# Reading a nanobody interface with a LysR substrate-binding domain

The target is a LysR substrate-binding domain-containing protein, and the binder is a nanobody.

Target sequence: MVAERFDAGVRLGGIVAKDMVAVPIGPTMRMAVVGSPSYFEARTKPRTPQDLVSHICINHRLPTLGGLYVWEFDEGGRETRVRVEGQLTFNDAAMLLRAALDGFGLAYLPEDMVRAHIDEGRLIRVLERWCDRFPGYHLYYPSRRQHSPAFALLVEALPYRPSVGERPRAVSD

Starting nanobody: QLQLVESGGGLVQAGGSMRLSCAASRNIAELLTGWHRQAPGKQRELVAKISLQGKRYADSVKGRFTISRDNTKNTVYLQMNSLKVEDTAVYYCAAAPNSDPDYYWGQGTQVTVSS

The predicted pose of the binder on its target:
């Protein structure tokens, strides 16, 4: 008998192959636009996503996409996508955070990554009302295992349980 | 260049269901894909999209519409259930690389929901 291989992974909610199932394992998330107090000493805070064109923004290079991450905003179904500008570009979110803390510009990062810095005044959050929630981390596995008793036990053992009002949306078909 | 062709629109009674399809001329696996609509006299609005952040829906369609796609067929779908008269609009397929703020658009397909 050939040993059965277990092909599962964890990622943010996203595009999945048609033979995969995604089960939420974390809360819904949103992005945050942040800058340090020193960055804002001589600059007016952006009031809308369009105002970002007049700011220095730290770019995130996504190698699998062949280019720079376009910042996405949504307010009640009104989508705005902005190609931001700035001198600094990194392919690592930790470097984006460090550059924002050092006052080199605005960063677009997951809220959990920056929450403590905002709470302690090291970063100022802007454009919060345009950063809507999206599905958080999911466990991905092949659909052929969807009814496996072992997988059902694994999912039940995970620490996160969505509330009724926070039930995640379907990710895969 | 990317071409998008919608199909599946037409007339449907309120409470009914309809499935829209959008065939893409190229591989869509790494693209942001979605559906927008424009009702008479209104601005084009997002209905649903698939991006790096997952599936997103406008508040007005949550629980009734489902976006999906088949990357092997380069096709994006919009399953519309429990249709309402206010869902009447031209529905446009949209796609873009996640690094490109500009969408490629289909020509649109009319959906009309009668009472």

Nothing here is measured: every structure and outcome is a computed prediction. Numbering is sequential along each chain, with no antibody scheme.

## The site

The target offers hydrophobic side chains (I15, L65, Y69, V70, F134) alongside charged ones (E72, E79, R81, R83). The starting nanobody meets them mainly through two binding loops, CDR2 and CDR3, with L32 contributing from CDR1. Each step mutates the best design so far and is compared with it.

## Step 1: Q53F

Is Q53F favourable for binding? It is predicted to be unfavourable. In CDR2, Q53 hydrogen-bonds to target Y69 and rests against target F134. With phenylalanine the binder cannot be placed reliably, perhaps because the ring is too bulky. Q53 stays.

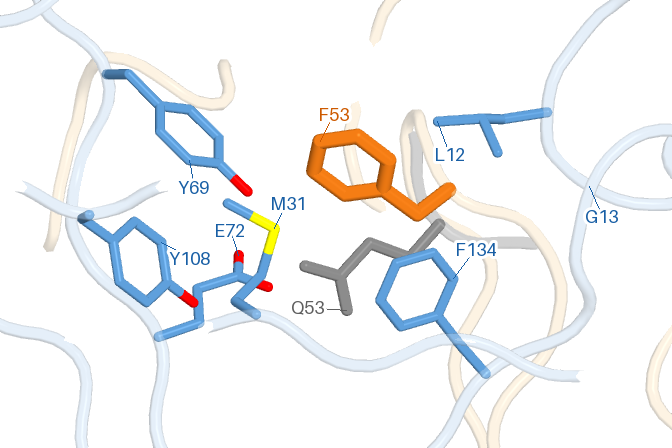
Q53F near target Y69 and F134, with the old side chain gray, the new one orange and target residues blue. Here and below, any dashes link polar atoms that lie close in one sampled model; a bond that most other predictions lack is treated as absent in the text.

## Step 2: Q53T

Keep or cut Q53T? Cut, since predicted binding worsens. No trustworthy complex emerges. Threonine is polar like glutamine, but shorter and branched next to the backbone, so it may struggle to reach target Y69 and F134.

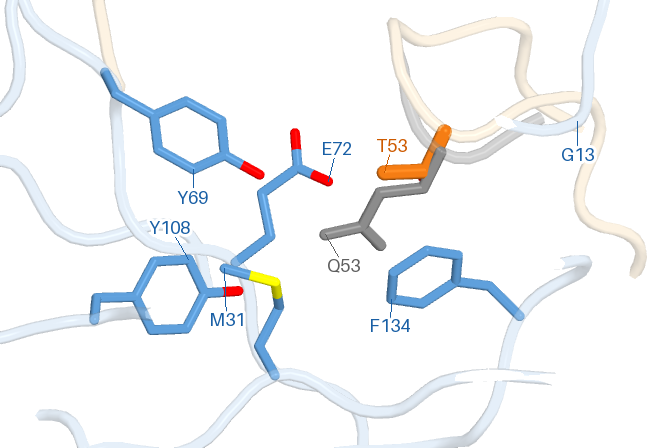
Q53T among target M31, Y69, E72 and F134.

## Step 3: Q53V + S99Q

Is Q53V + S99Q positive, negative or null for affinity? Negative, by the prediction. In CDR3, S99 lies against target G67 and makes a backbone hydrogen bond to target R83. The double mutant's placement is uncertain, and this step cannot separate the two effects. Both are dropped.

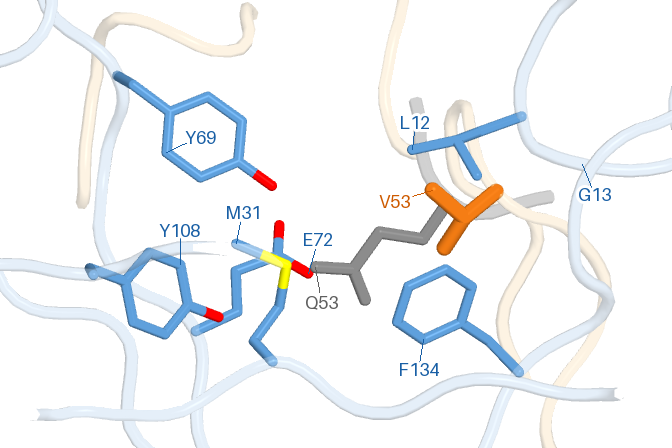
The Q53V mutation of this pair, near target Y69 and F134.

## Step 4: Q53V

What does Q53V alone do to binding? It weakens modelled binding, so Q53 remains. Valine is enough to leave the pose unresolved, even with the binder's S99 intact. It shares threonine's short, beta-branched shape, which suggests that shape matters more than polarity here.

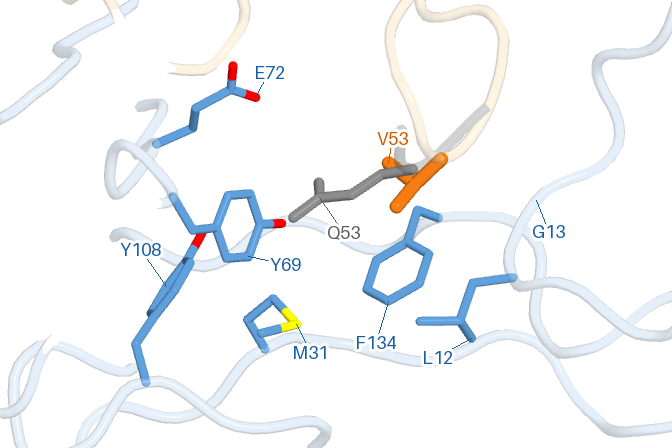
Q53V beside target M31, Y69, Y108 and F134.

## Step 5: Q53L + K55I

Does Q53L + K55I make a better binder? Yes, the prediction says it does, and this becomes the best design so far. L53 gives up the hydrogen bond to target Y69 but nestles against target M31, E72 and F134. Also in CDR2, K55 only grazes target P135, whereas I55 sits against target G14.

Elsewhere, the binder's K49 gains packing with target E79, and its N98 forms a backbone-to-backbone hydrogen bond with target V70. Leucine may offer reach without a ring's bulk, though neither mutation can take the credit alone.

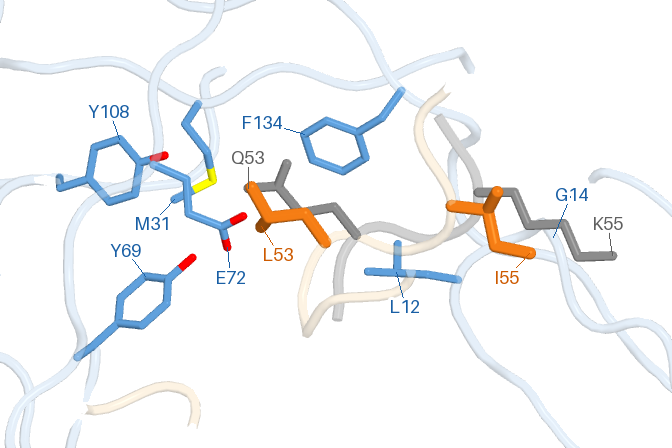
Q53L + K55I with target G14, M31, E72 and F134.

## Step 6: S99T

How does S99T affect complex formation? It is predicted to leave it about the same. Threonine keeps serine's contacts with target G67 and R83 and also touches target L65 and L68. The extra packing brings no evident benefit, so S99 stays.

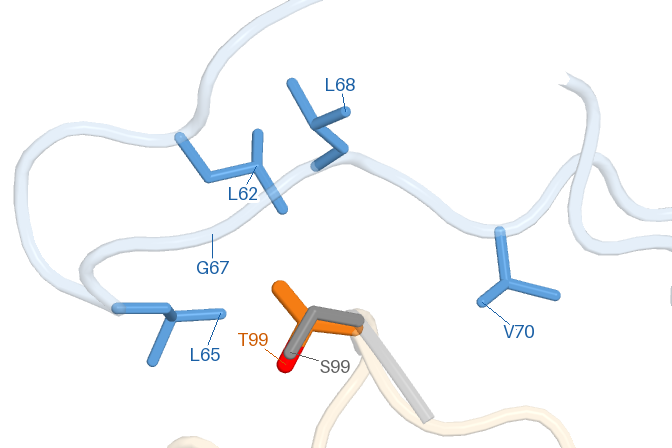
S99T beside target L65, G67 and L68.

## Step 7: R56Q

Is R56Q favourable or unfavourable? Unfavourable for predicted binding. In the best design so far, R56 of CDR2 forms a salt bridge with target D74. Neutral glutamine cannot, and lies against target F134 instead.

The binder's S51 also loses its hydrogen bond to target E72, and its L53 loses contact with target M31 and E72. Arginine may therefore help position the whole loop, and it is retained.

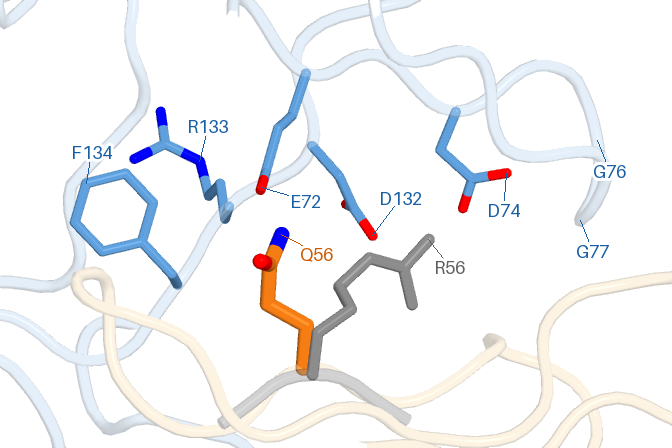
R56Q near target E72, D74 and F134.

## Step 8: L32E

What is the call on L32E? Cut: computed binding is far worse. L32 in CDR1 leans on target R81. Glutamate might seem a natural partner for arginine, yet the variant has no dependable pose. Nearby target E72 and E79 may repel it, and leucine's hydrophobic surface is lost too.

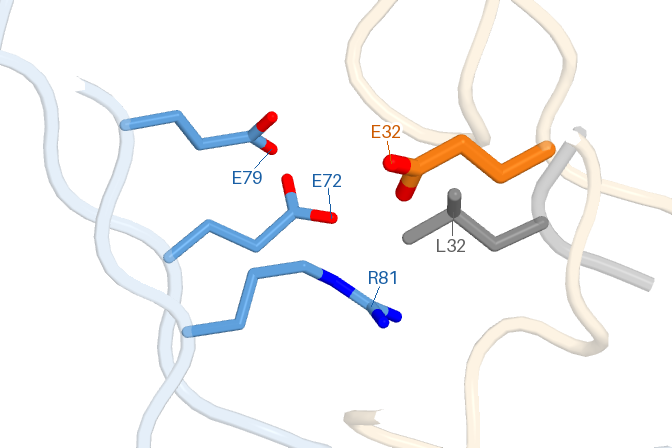
L32E with target E72, E79 and R81.

## Step 9: S99L + Y103D

How does S99L + Y103D rate for affinity? Strongly negative in the model, and the pair is discarded. Y103 in CDR3 hydrogen-bonds to target E79 and lies across target E79 and R81, while the binder's S99 meets target G67.

The variant cannot be docked with confidence. Replacing a ring with a negative charge beside target E79 is a plausible cause, though the larger residue at 99 may contribute.

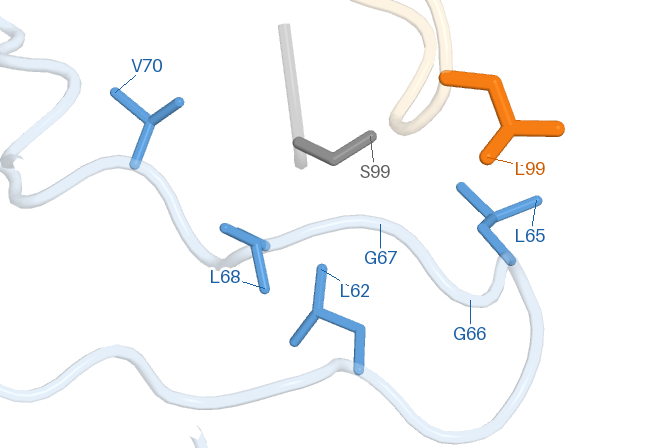
S99L near target L65, G67 and L68, with the variant laid onto the earlier design's pose.

## Step 10: P101A

What does P101A do to binding? It is predicted to weaken it greatly. P101 in CDR3 fits against target V70 and R83. Alanine preserves the backbone hydrogen bond to target R81 but loses that packing. The proline ring probably both fills space and stiffens the loop, and it stays.

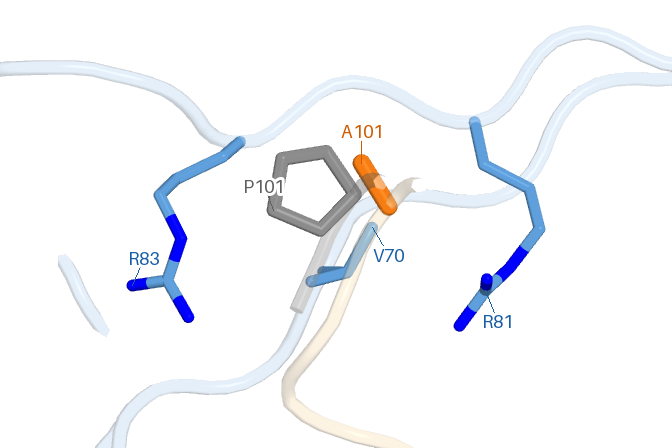
P101A with target V70, R81 and R83.

## Step 11: I55V + N98H

Is the binder better with I55V + N98H? Yes, as modelled, and both carry forward. V55 keeps isoleucine's contact with target G14, adds target I15, and forms a main-chain hydrogen bond with target G13. In CDR3, H98 settles against target L65, while the backbone bond that N98 makes to target V70 is absent in this model.

The binder's framework residue S68 also meets target V16. A closer fit along that target loop may explain the gain, but either mutation could be responsible.

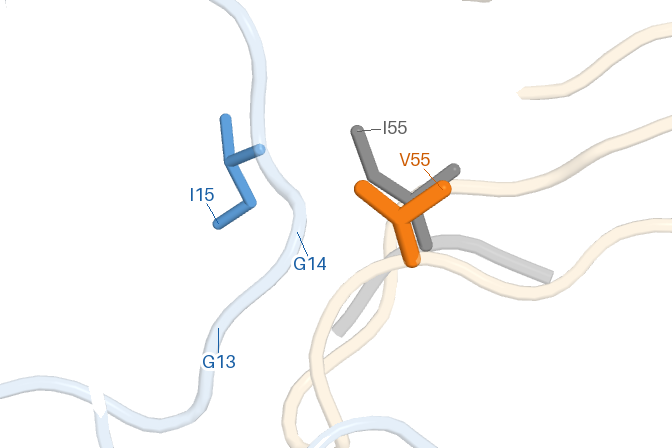
I55V along target G13, G14 and I15.

## Step 12: V55W + D100W

What happens to complex formation with V55W + D100W? It is predicted to be disfavoured, so neither is kept. W55 retains the backbone bond to target G13 and spreads over target G13, G14, P135 and H138, but loses target I15. In CDR3, W100 makes the same backbone bond to target R81 as aspartate does. These contacts do not clearly explain the decline.

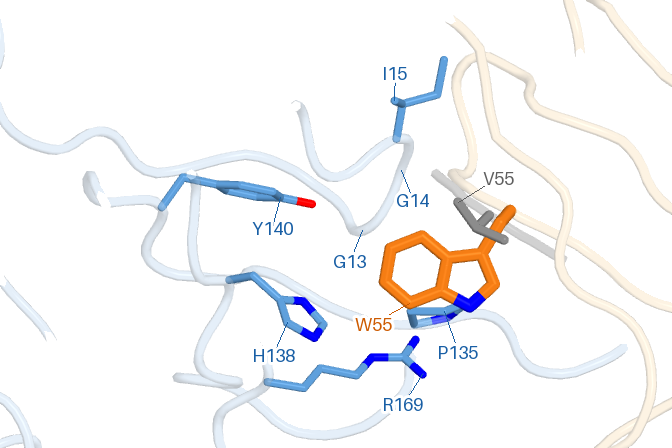
V55W near target G13, G14, I15, P135 and H138.

## Step 13: L53I + Y103F

Is L53I + Y103F favourable for binding? It is predicted to be highly unfavourable, and is set aside. L53 contacts target M31 and F134, and the binder's Y103 hydrogen-bonds to target E79. The variant yields no convincing pose.

Both changes look mild, but phenylalanine lacks tyrosine's hydroxyl, and isoleucine is beta-branched like the threonine and valine tried at 53. Either or both could matter.

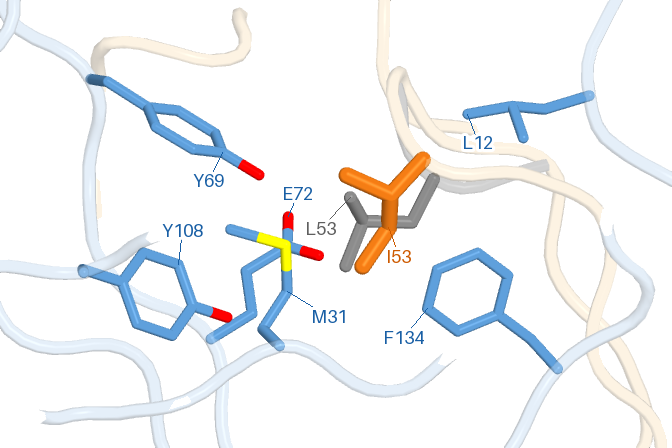
L53I among target M31, Y69, E72 and F134.

## Step 14: E30D

Keep or cut E30D? Keep: predicted binding improves, making this the best design so far. E30 in CDR1 only brushes target L65, whereas D30 rests against it, and the binder's L52 gains contact with target L62. The charge is unchanged, so the shorter side chain may simply allow a closer fit.

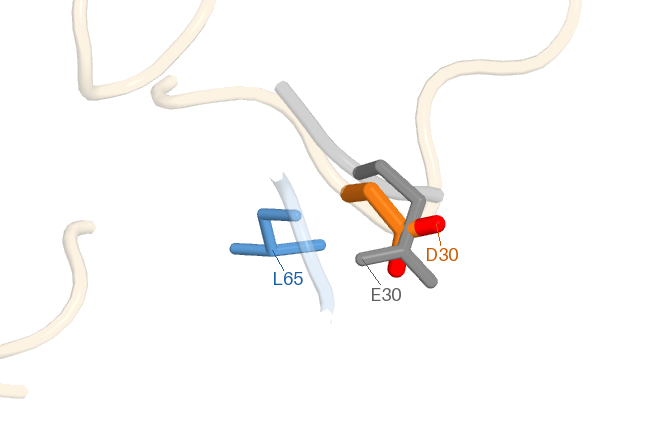
E30D beside target L65.

## Step 15: I50P + Y103G

Is I50P + Y103G positive or negative for affinity? Sharply negative, as computed, and both are rejected. I50 in CDR2 touches target I15, and the binder's Y103 covers target E79 and R81. No reliable arrangement emerges afterwards. Proline may distort CDR2, while glycine removes the tyrosine side chain entirely, and their effects cannot be separated.

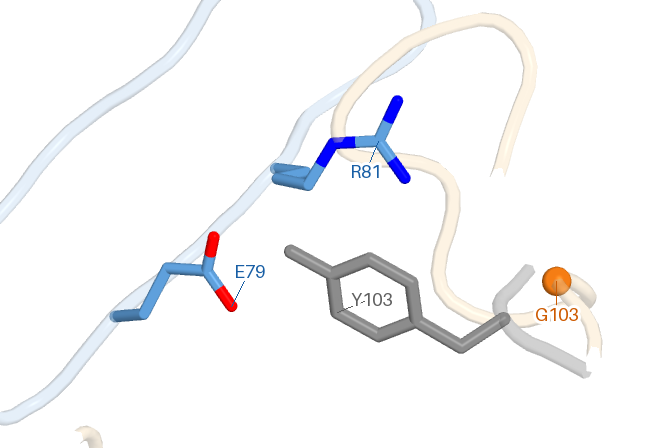
Y103G near target E79 and R81, with the variant laid onto the earlier design's pose.

## Step 16: G54Y + P101N

What does G54Y + P101N do to binding? It severely weakens predicted binding, and neither carries forward. G54 in CDR2 sits just within reach of target L12, G13 and I15, where tyrosine may not fit. P101N removes the ring that meets target V70 and R83, a loss already costly with alanine. The variant's pose is too uncertain to confirm either idea.

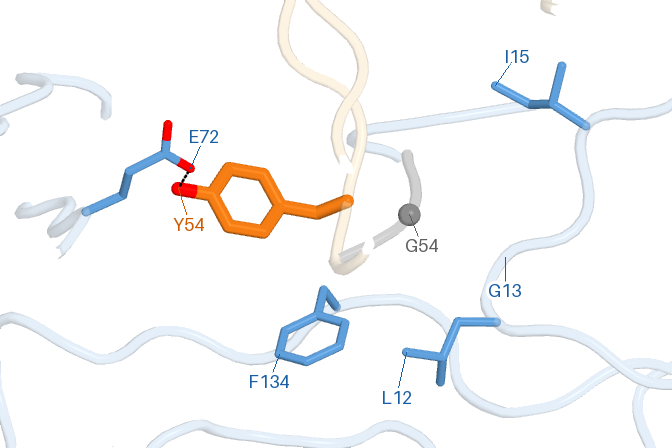
G54Y near target L12, G13 and I15.

## The resulting design

The best design overall comes from step 14 and carries E30D + Q53L + K55V + N98H. It is predicted to bind far better than the start, with moderate confidence in the modelled interface.

Final nanobody: QLQLVESGGGLVQAGGSMRLSCAASRNIADLLTGWHRQAPGKQRELVAKISLLGVRYADSVKGRFTISRDNTKNTVYLQMNSLKVEDTAVYYCAAAPHSDPDYYWGQGTQVTVSS

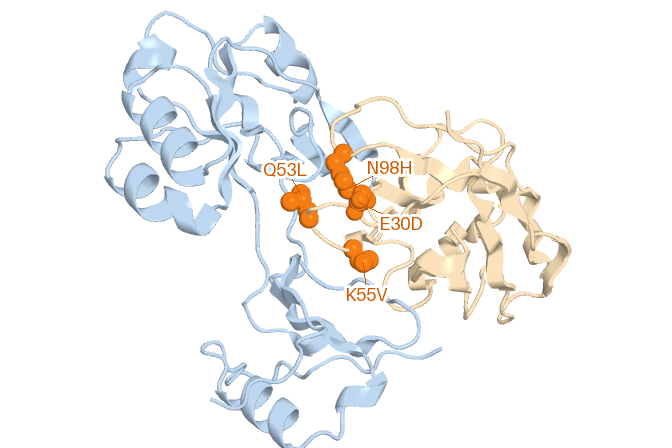
The final complex, with the target pale blue, the binder pale orange and side chains that differ from the start as orange spheres.

## What this target wants

In CDR2, the predictions favour leucine at 53, against target M31, E72 and F134, together with a compact hydrophobic residue at 55, beside target G13 and G14. They prefer arginine to glutamine at 56, although the final model shows it against target F134 without the D74 salt bridge. The binder's K49 pairs with target E72 and E79, but is never varied.

In CDR1 and CDR3, they favour leucine at 32 against target R81, proline at 101 against target V70 and R83, and aspartate at 30 beside target L65. Tyrosine at 103 and histidine at 98 also look suitable, though that evidence comes only from paired mutations. Position 99 accepts serine or threonine.

The predictions argue against phenylalanine or beta-branched residues at 53, a negative charge at 32, and removing the proline at 101. Less certainly, they also disfavour large aromatics at 54, 55 or 100, each tried only within a pair.